Redesigning a nanobody against a Micromonospora cell wall-binding protein

The target is a cell wall-binding protein from Micromonospora, or possibly one domain of it. The site combines strands rich in aromatic and aliphatic side chains with loops carrying charged ones.

Target sequence: MSGVSLTLHAMTTWLYAYDGGKPFAWTSDGRDYWIVGGSTWWARRDGKWLYSPRGRVVGYFDGQTVYDSDTHRPAYFVG

Starting nanobody: QVQLVESGGGLVQAGGSLRLSCAVSGRTSDVNGVGWFRQAPGKEREFVAGIFWSSGRTYVADSAKGRFTISRDNAKNSVYLQMDSLKPEDTALYYCAANVASRTTIKTNEDYYNYWGQGTQVTVSS

Structure prediction before any mutation:
């Protein structure tokens, strides 16, 4: 068998700002979301809900859009 | 990353004024808003005032409305809290905090703020 080496790339899902499309956060496990540019934990996903580190709902998914939990307006989209 | 450093706290007599500064550094292009919060001994941290970075729109909590003004200096990447007509009830540790999420409103709940300074003490004597 030829020595084909498969480089395993982690599945990374990105959230982009709804206005302007700048990268905001990423996840590699679909659960914990991290702010781009560092190691700052943004939120944990449970079902459709995104919870802050203190456990407050800060957003929710509907399809590929994340809505702000206070205003119910689009905040991010999955890219 | 975003770093915030507060300064300008101190001791002031009731009725006096104080101006707090918040120097914002790091990935400042990611900042959507900056808020001031305060925590008095034995109390939960509470929102004081906020400013939306791109538009300069501001919001001041009812307890501080008419007495406190928030402003910014984009050239210095700094946010200021001008506190006038200070009362002993304003005694607290004052924090500035940055929201880096893409939002259209100023958030008053601290859970929307992703980066925090270490605080500056304001003490108002009667």
């Amino acid at each position: 068998m030829s020595g084909v080496s498969l480089t395993l790339h982690a599945m990374t899902t990105w959230l982009y700002a709804y206005d302007g499309g700048k990268p905001f956060a990423w996840t590699s496990d679909g659960r914990d979301y991290w702010i781009v540019g560092g190691s700052t934990w943004w939120a944990r996903r449970d079902g459709k809900w995104l919870y802050s580190p203190r456990g407050r709902v800060v957003g929710y998914f509907d399809g590929q859009t994340v809505y702000d939990s206070d205003t119910h307006r689009p905040a991010y989209f999955v890219g | 990353q975003v770093q915030l450093v507060e300064s300008g706290g101190g001791l002031v007599q009731a009725g006096g004024s104080l101006r707090l500064s918040c120097a914002v550094s790091g990935r400042t292009s990611d900042v959507n808003g900056v808020g001031w919060f305060r925590q008095a001994p034995g109390k939960e941290r509470e929102f004081v005032a906020g400013i939306f970075w791109s538009s300069g729109r501001t919001y001041v909590a009812d307890s501080a409305k008419g007495r406190f003004t928030i402003s910014r200096d984009n050239a210095k990447n700094s946010v200021y809290l001008q506190m006038d007509s200070l009362k002993p009830e304003d005694t607290a540790l004052y924090y500035c905090a940055a929201n880096v999420a893409s939002r259209t409103t100023i958030k008053t709940n601290e859970d929307y703020y992703n980066y925090w300074g270490q605080g500056t003490q304001v003490t108002v004597s009667s």

Residues are numbered sequentially along each chain, with no antibody scheme. The nanobody initially meets the target's Phe24, Ile35, Val58 and nearby polar residues through its CDR3 loop. Each variant is compared with the parent sequence, meaning the best design so far. All structures and binding effects are computed estimates, untested by experiment.

1. Carrying N109Y+N114Q, the binder is predicted to bind better than the starting sequence. Both CDR3 positions keep their partners: Tyr109 rests on the target's Arg56, and Gln114 on its Ile35. The larger side chains may cover them more fully, though neither can be credited alone. Both changes are kept.

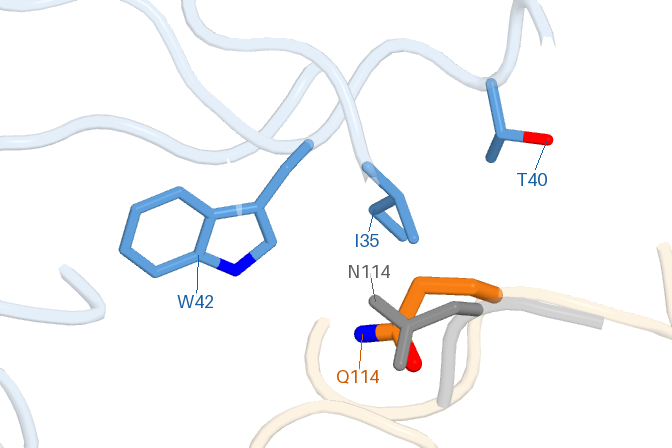
N114Q beside target Ile35, Thr40 and Trp42, with the old side chain gray, the new one orange and target residues blue. In every panel, a dashed line is a polar contact in that particular model; the discussion ignores those that don't recur across predictions.

2. The predicted verdict on S102Y is sharply reduced binding. The binder's Ser102 only grazes the target's Asp68 and Tyr76, and with tyrosine there the complex has no reliable pose. The ring may lack room in this version of the loop. The change is dropped.

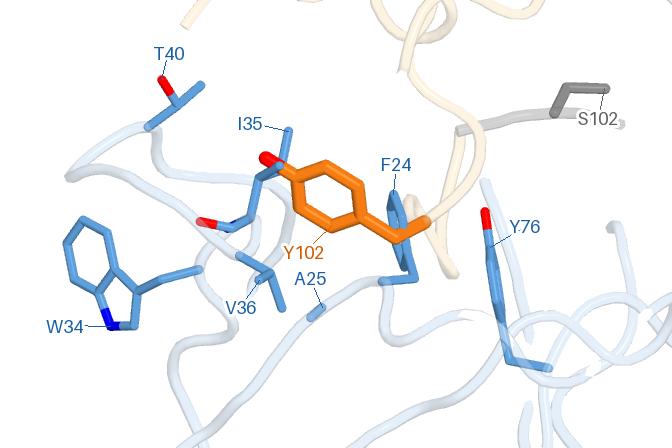
S102Y laid onto the earlier design's pose, near target Phe24, Ile35 and Tyr76.

3. The Y112H variant is predicted to bind more strongly than the parent sequence. The binder's Tyr112 lies against target Val58 and Asp70 and hydrogen-bonds to Ser69 and Asp70, whereas histidine retains only the Val58 contact. Those losses don't explain the gain, though a smaller ring may fit more easily. His112 stays.

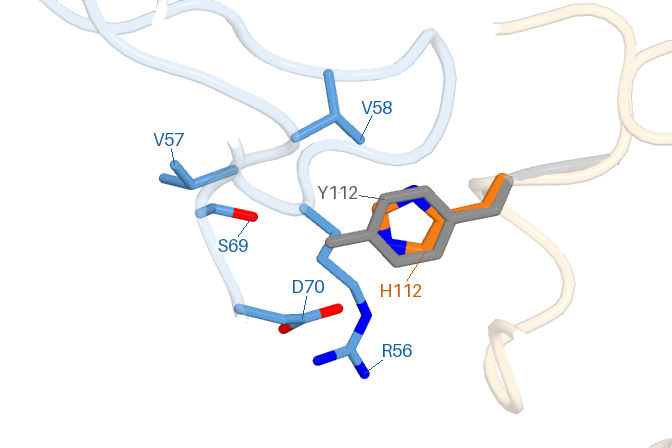
Y112H with target Val58, Ser69 and Asp70.

4. If V100F+Y109Q were made, binding would be expected to suffer badly. The parent's Val100 sits against target Ile35 and its Tyr109 against Arg56, but the variant finds no dependable placement. Added bulk at 100 or the lost ring at 109 could be responsible. Neither change is kept.

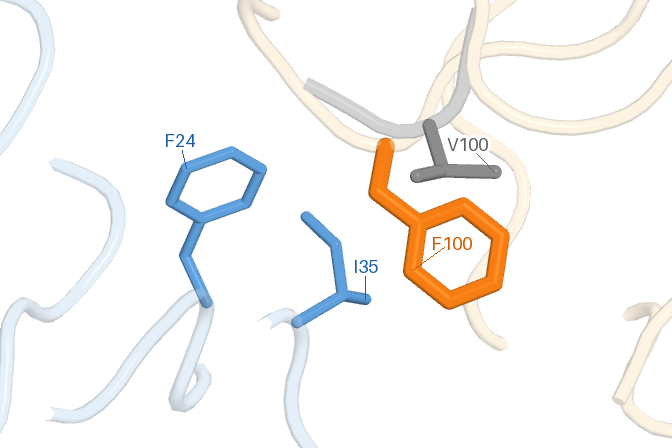
V100F beside target Phe24 and Ile35.

5. Relative to the parent sequence, K107R makes a poorer binder in the model. Arginine preserves lysine's salt bridges to target Asp68 and Asp70. Elsewhere, binder Thr105 leaves target Thr71, and binder Asp111 loses its salt bridge to Arg56. The larger charged group may unsettle this particular loop, so Lys107 remains.

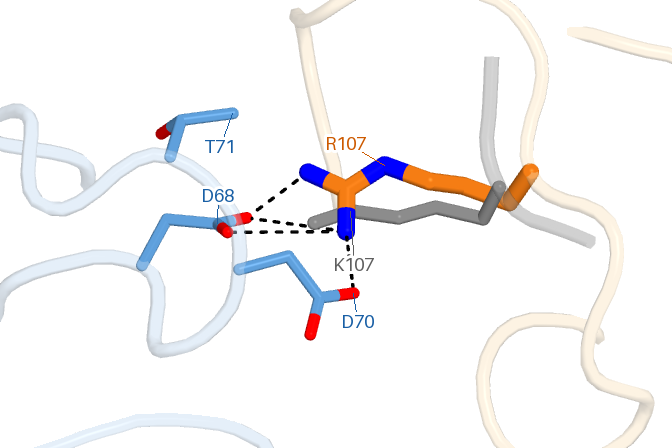
K107R with target Asp68, Asp70 and Thr71.

6. Carrying A101I+D111E, the binder is predicted to bind far worse than the parent sequence. Its Ala101 normally touches target Phe24, while Asp111 nestles among target Ser52, Arg54 and Arg56. Both replacements are larger and may overfill these spaces. No convincing pose emerges, and the pair is discarded.

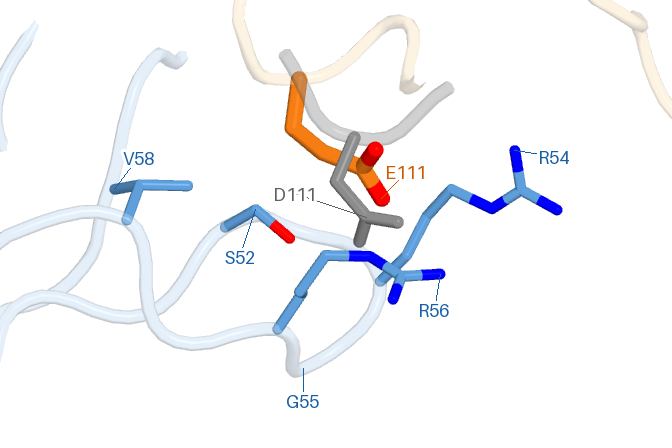
D111E among target Ser52, Arg54 and Arg56.

7. For D111N, the computed verdict is greatly reduced binding. The binder's Asp111 hydrogen-bonds to target Ser52 and forms a salt bridge with Arg56. Asparagine is about the same size but neutral, and the pose becomes uncertain, suggesting that negative charge matters beside these arginines. Asp111 stays.

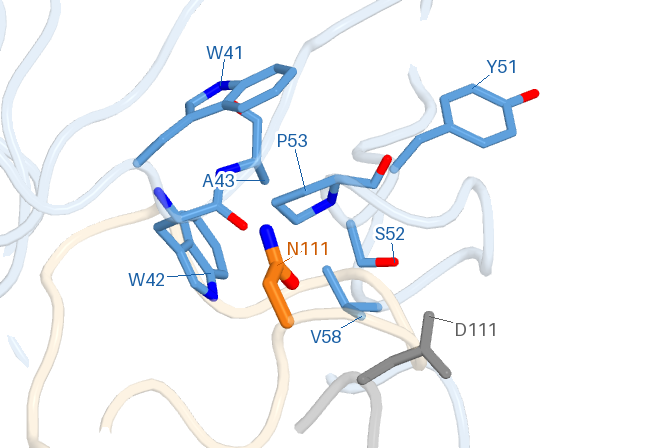
D111N laid onto the earlier design's pose, near target Trp42, Ser52 and Val58.

8. In the model, the V100L variant binds much less strongly than the parent sequence. Valine's contact with target Ile35 gives way to a complex with no trustworthy pose. Leucine is also hydrophobic, so its extra length or different branching is the likelier problem. It is set aside.

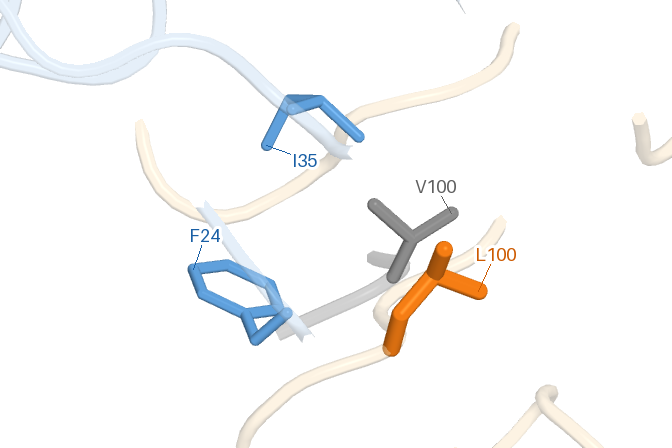
V100L beside target Phe24 and Ile35.

9. With V100F+Y109D, binding is expected to be severely compromised. Aspartate could in principle pair with target Arg56, where Tyr109 rests, but no reliable pose forms. The leucine result makes bulk near target Ile35 a suspect, without clearing Asp109. Both changes are dropped.

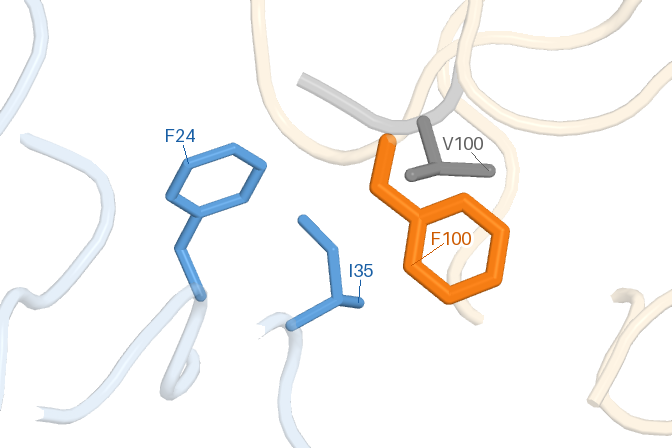
V100F with target Phe24 and Ile35.

10. Y109E gives a poorer predicted binder than the parent sequence. Glutamate still lies along target Arg56 and adds a salt bridge to it, while binder Thr104 gains contact with target Asp68. Tyrosine's broad ring may be worth more than an ion pair that competes with water. Tyr109 remains.

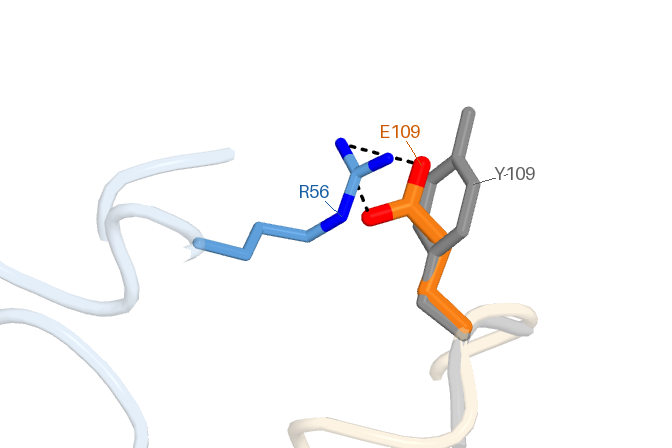
Y109E against target Arg56.

11. Carrying S102Y, the binder is predicted to bind better than the current parent sequence. Serine merely brushes target Tyr76, whereas tyrosine lies against Trp42 and Val58 and hydrogen-bonds to Trp42. Binder Thr104 engages target Asp68 and Thr71, while Val100 eases off Ile35 and His112 leaves Val58. The only difference from variant 2 is Y112H, so the two tyrosines may have competed for space near Val58. Tyr102 is adopted.

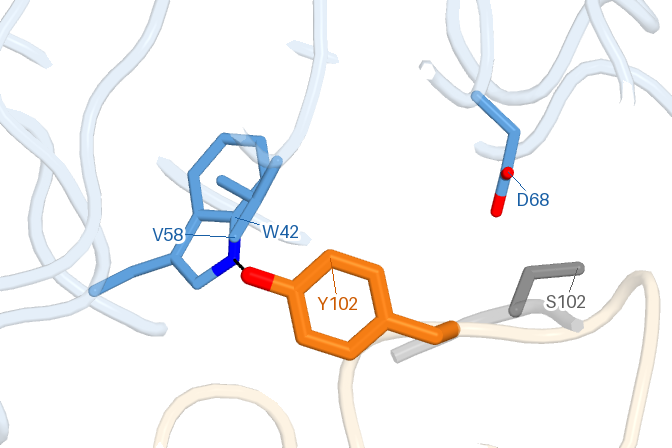
S102Y with target Trp42, Val58 and Asp68, the old binder laid onto the new pose.

12. The modeled verdict on A101F+R103G is much weaker binding. In the parent, Ala101 tucks against target Phe24 and Trp42, with a backbone hydrogen bond to Tyr76. Phenylalanine touches more of the target but loses that bond, and glycine gives up Arg103's salt bridge to target Asp19. Binder Tyr102 also moves off Trp42 and Val58. The extra contact apparently cannot repay these losses, and the pair is dropped.

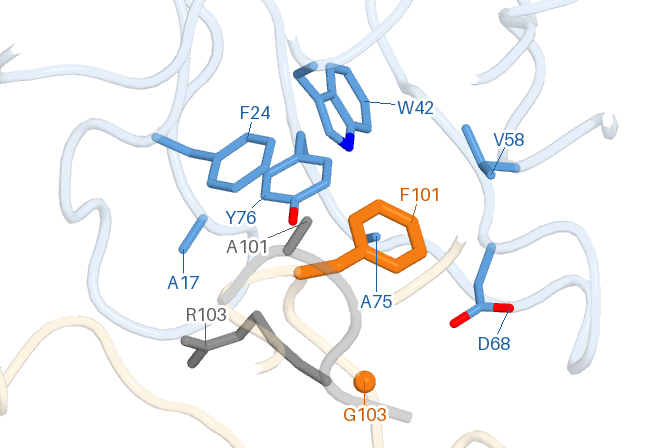
A101F+R103G near target Phe24, Trp42, Asp68 and Tyr76.

13. The T105P+Y109F variant is predicted to bind far less strongly than the parent sequence. Binder Thr105 normally touches target Thr71, and Tyr109 covers Arg56, but no credible pose survives. Proline may distort the backbone, although tyrosine's missing hydroxyl could also matter. Neither change goes forward.

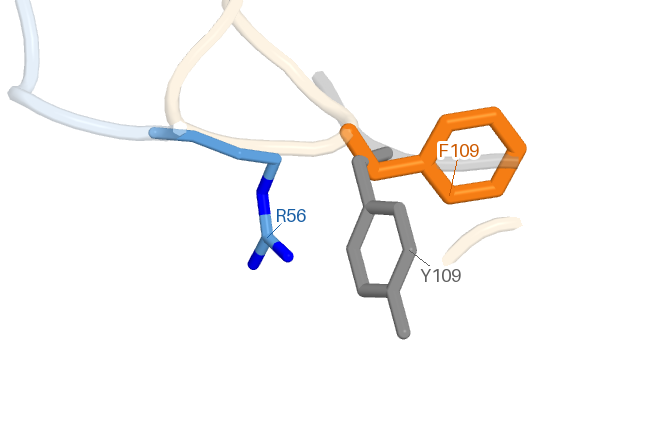
Y109F laid onto the earlier design's pose, beside target Arg56.

14. If V100I were made, binding would be expected to weaken. The binder's Val100 now only skims target Phe24 and Ile35, and isoleucine restores contact with Ile35. That contact doesn't explain the decline, but every larger residue tried here accompanies a setback, suggesting limited room. Valine stays.

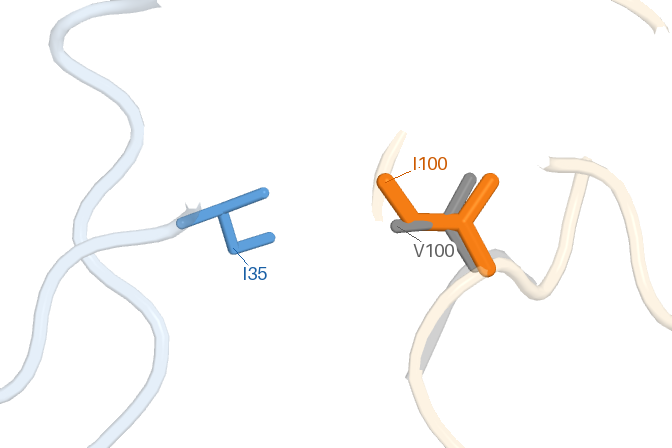
V100I against target Ile35.

15. Relative to the parent sequence, A101Y+E110Y makes a far poorer predicted binder. It puts a large ring where Ala101 meets target Phe24 and Trp42, and removes Glu110's salt bridge to target Arg54. Either could account for the lack of a settled pose. Both are discarded.

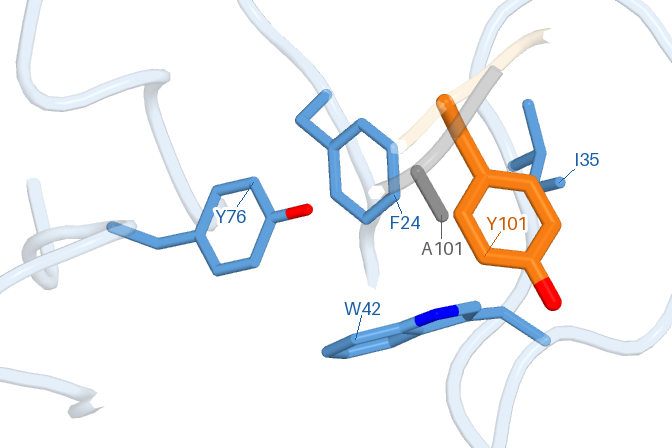
A101Y among target Phe24, Ile35, Trp42 and Tyr76.

16. Carrying F52S+K107R, the binder is predicted to bind better than the parent sequence. The binder's position 52, in CDR2, has no lasting target contact with either residue, and Arg107 keeps the salt bridges to target Asp68 and Asp70. Binder His112 gains a hydrogen bond to Asp70, while Thr104 lets go of Asp68 and Thr71. Since K107R alone scored poorly in variant 5, the gain may depend on F52S or on the Tyr102 added since. Both changes are kept.

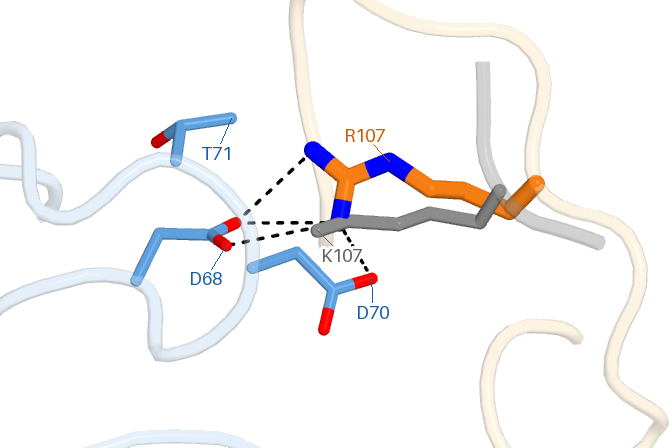
K107R beside target Asp68, Asp70 and Thr71.

17. The predicted verdict on R103S is reduced binding. Arginine's salt bridge to target Asp19 disappears, and serine finds no steady partner. Binder Ala101 loses its hold on target Trp42 and Tyr76, and Tyr102 trades its Trp42 hydrogen bond for contacts with Asp68, Ala75 and Tyr76. Arg103 seems to help position its neighbors, and it stays.

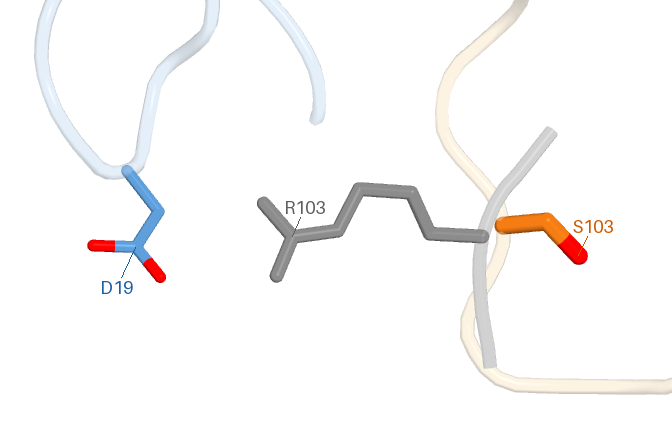
R103S near target Asp19.

18. The Y102H+Y109T variant is computed to bind much less strongly than the parent sequence. His102 still meets target Trp42 and Val58 but lacks tyrosine's hydrogen bond. Thr109 still touches target Arg56, but binder Asp111 loses its salt bridge there. Both smaller residues may support the interface less well, though their effects cannot be separated. Neither is kept.

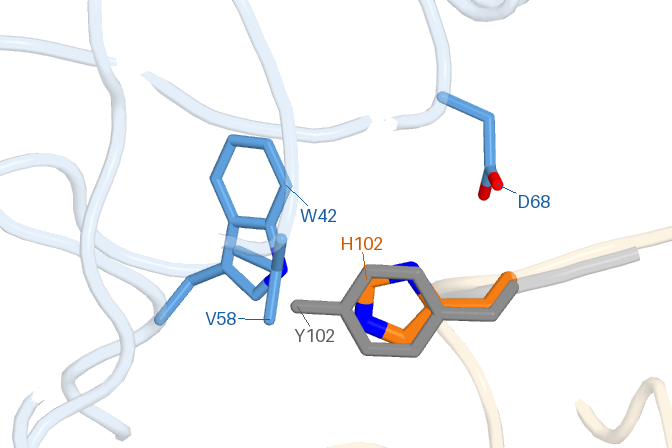
Y102H with target Trp42, Val58 and Asp68.

The best design overall is variant 16, carrying F52S+S102Y+K107R+N109Y+Y112H+N114Q. It is predicted to bind far better than the starting nanobody, with a confidently modeled interface.

Final sequence: QVQLVESGGGLVQAGGSLRLSCAVSGRTSDVNGVGWFRQAPGKEREFVAGISWSSGRTYVADSAKGRFTISRDNAKNSVYLQMDSLKPEDTALYYCAANVAYRTTIRTYEDHYQYWGQGTQVTVSS

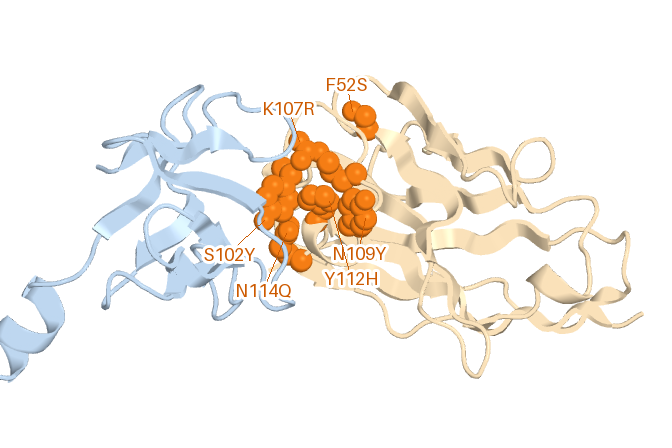
The final complex, with the target pale blue, the binder pale orange and side chains that differ from the start as orange spheres.

For this target, the predictions favor a CDR3 that matches charge in the loops and shape on the strands. Binder Glu110 and Asp111 answer the target's Arg54 and Arg56, with Tyr109 resting on Arg56. Binder Arg103 pairs with target Asp19, and a positive residue at 107 with Asp68 and Asp70. Against the target's Phe24, Trp42 and Val58, the preferred arrangement is a small Ala101 followed by Tyr102, provided position 112 holds histidine rather than tyrosine.

Binder Gln114 and Tyr115 meet target Ile35 and Thr40. Outside CDR3, binder Gln1 contacts target Gly37 and Asp30 pairs with Lys22, though neither position is varied.

The predictions argue against enlarging Val100, removing the charge at 103 or 111, and swapping Tyr109 for glutamate. Bulk at 101, proline at 105 and the loss of Glu110 are also suspect, but appear only in paired changes. Extra contacts alone are a poor guide, and a change that disappoints in one parent sequence can be favored once its neighbors change.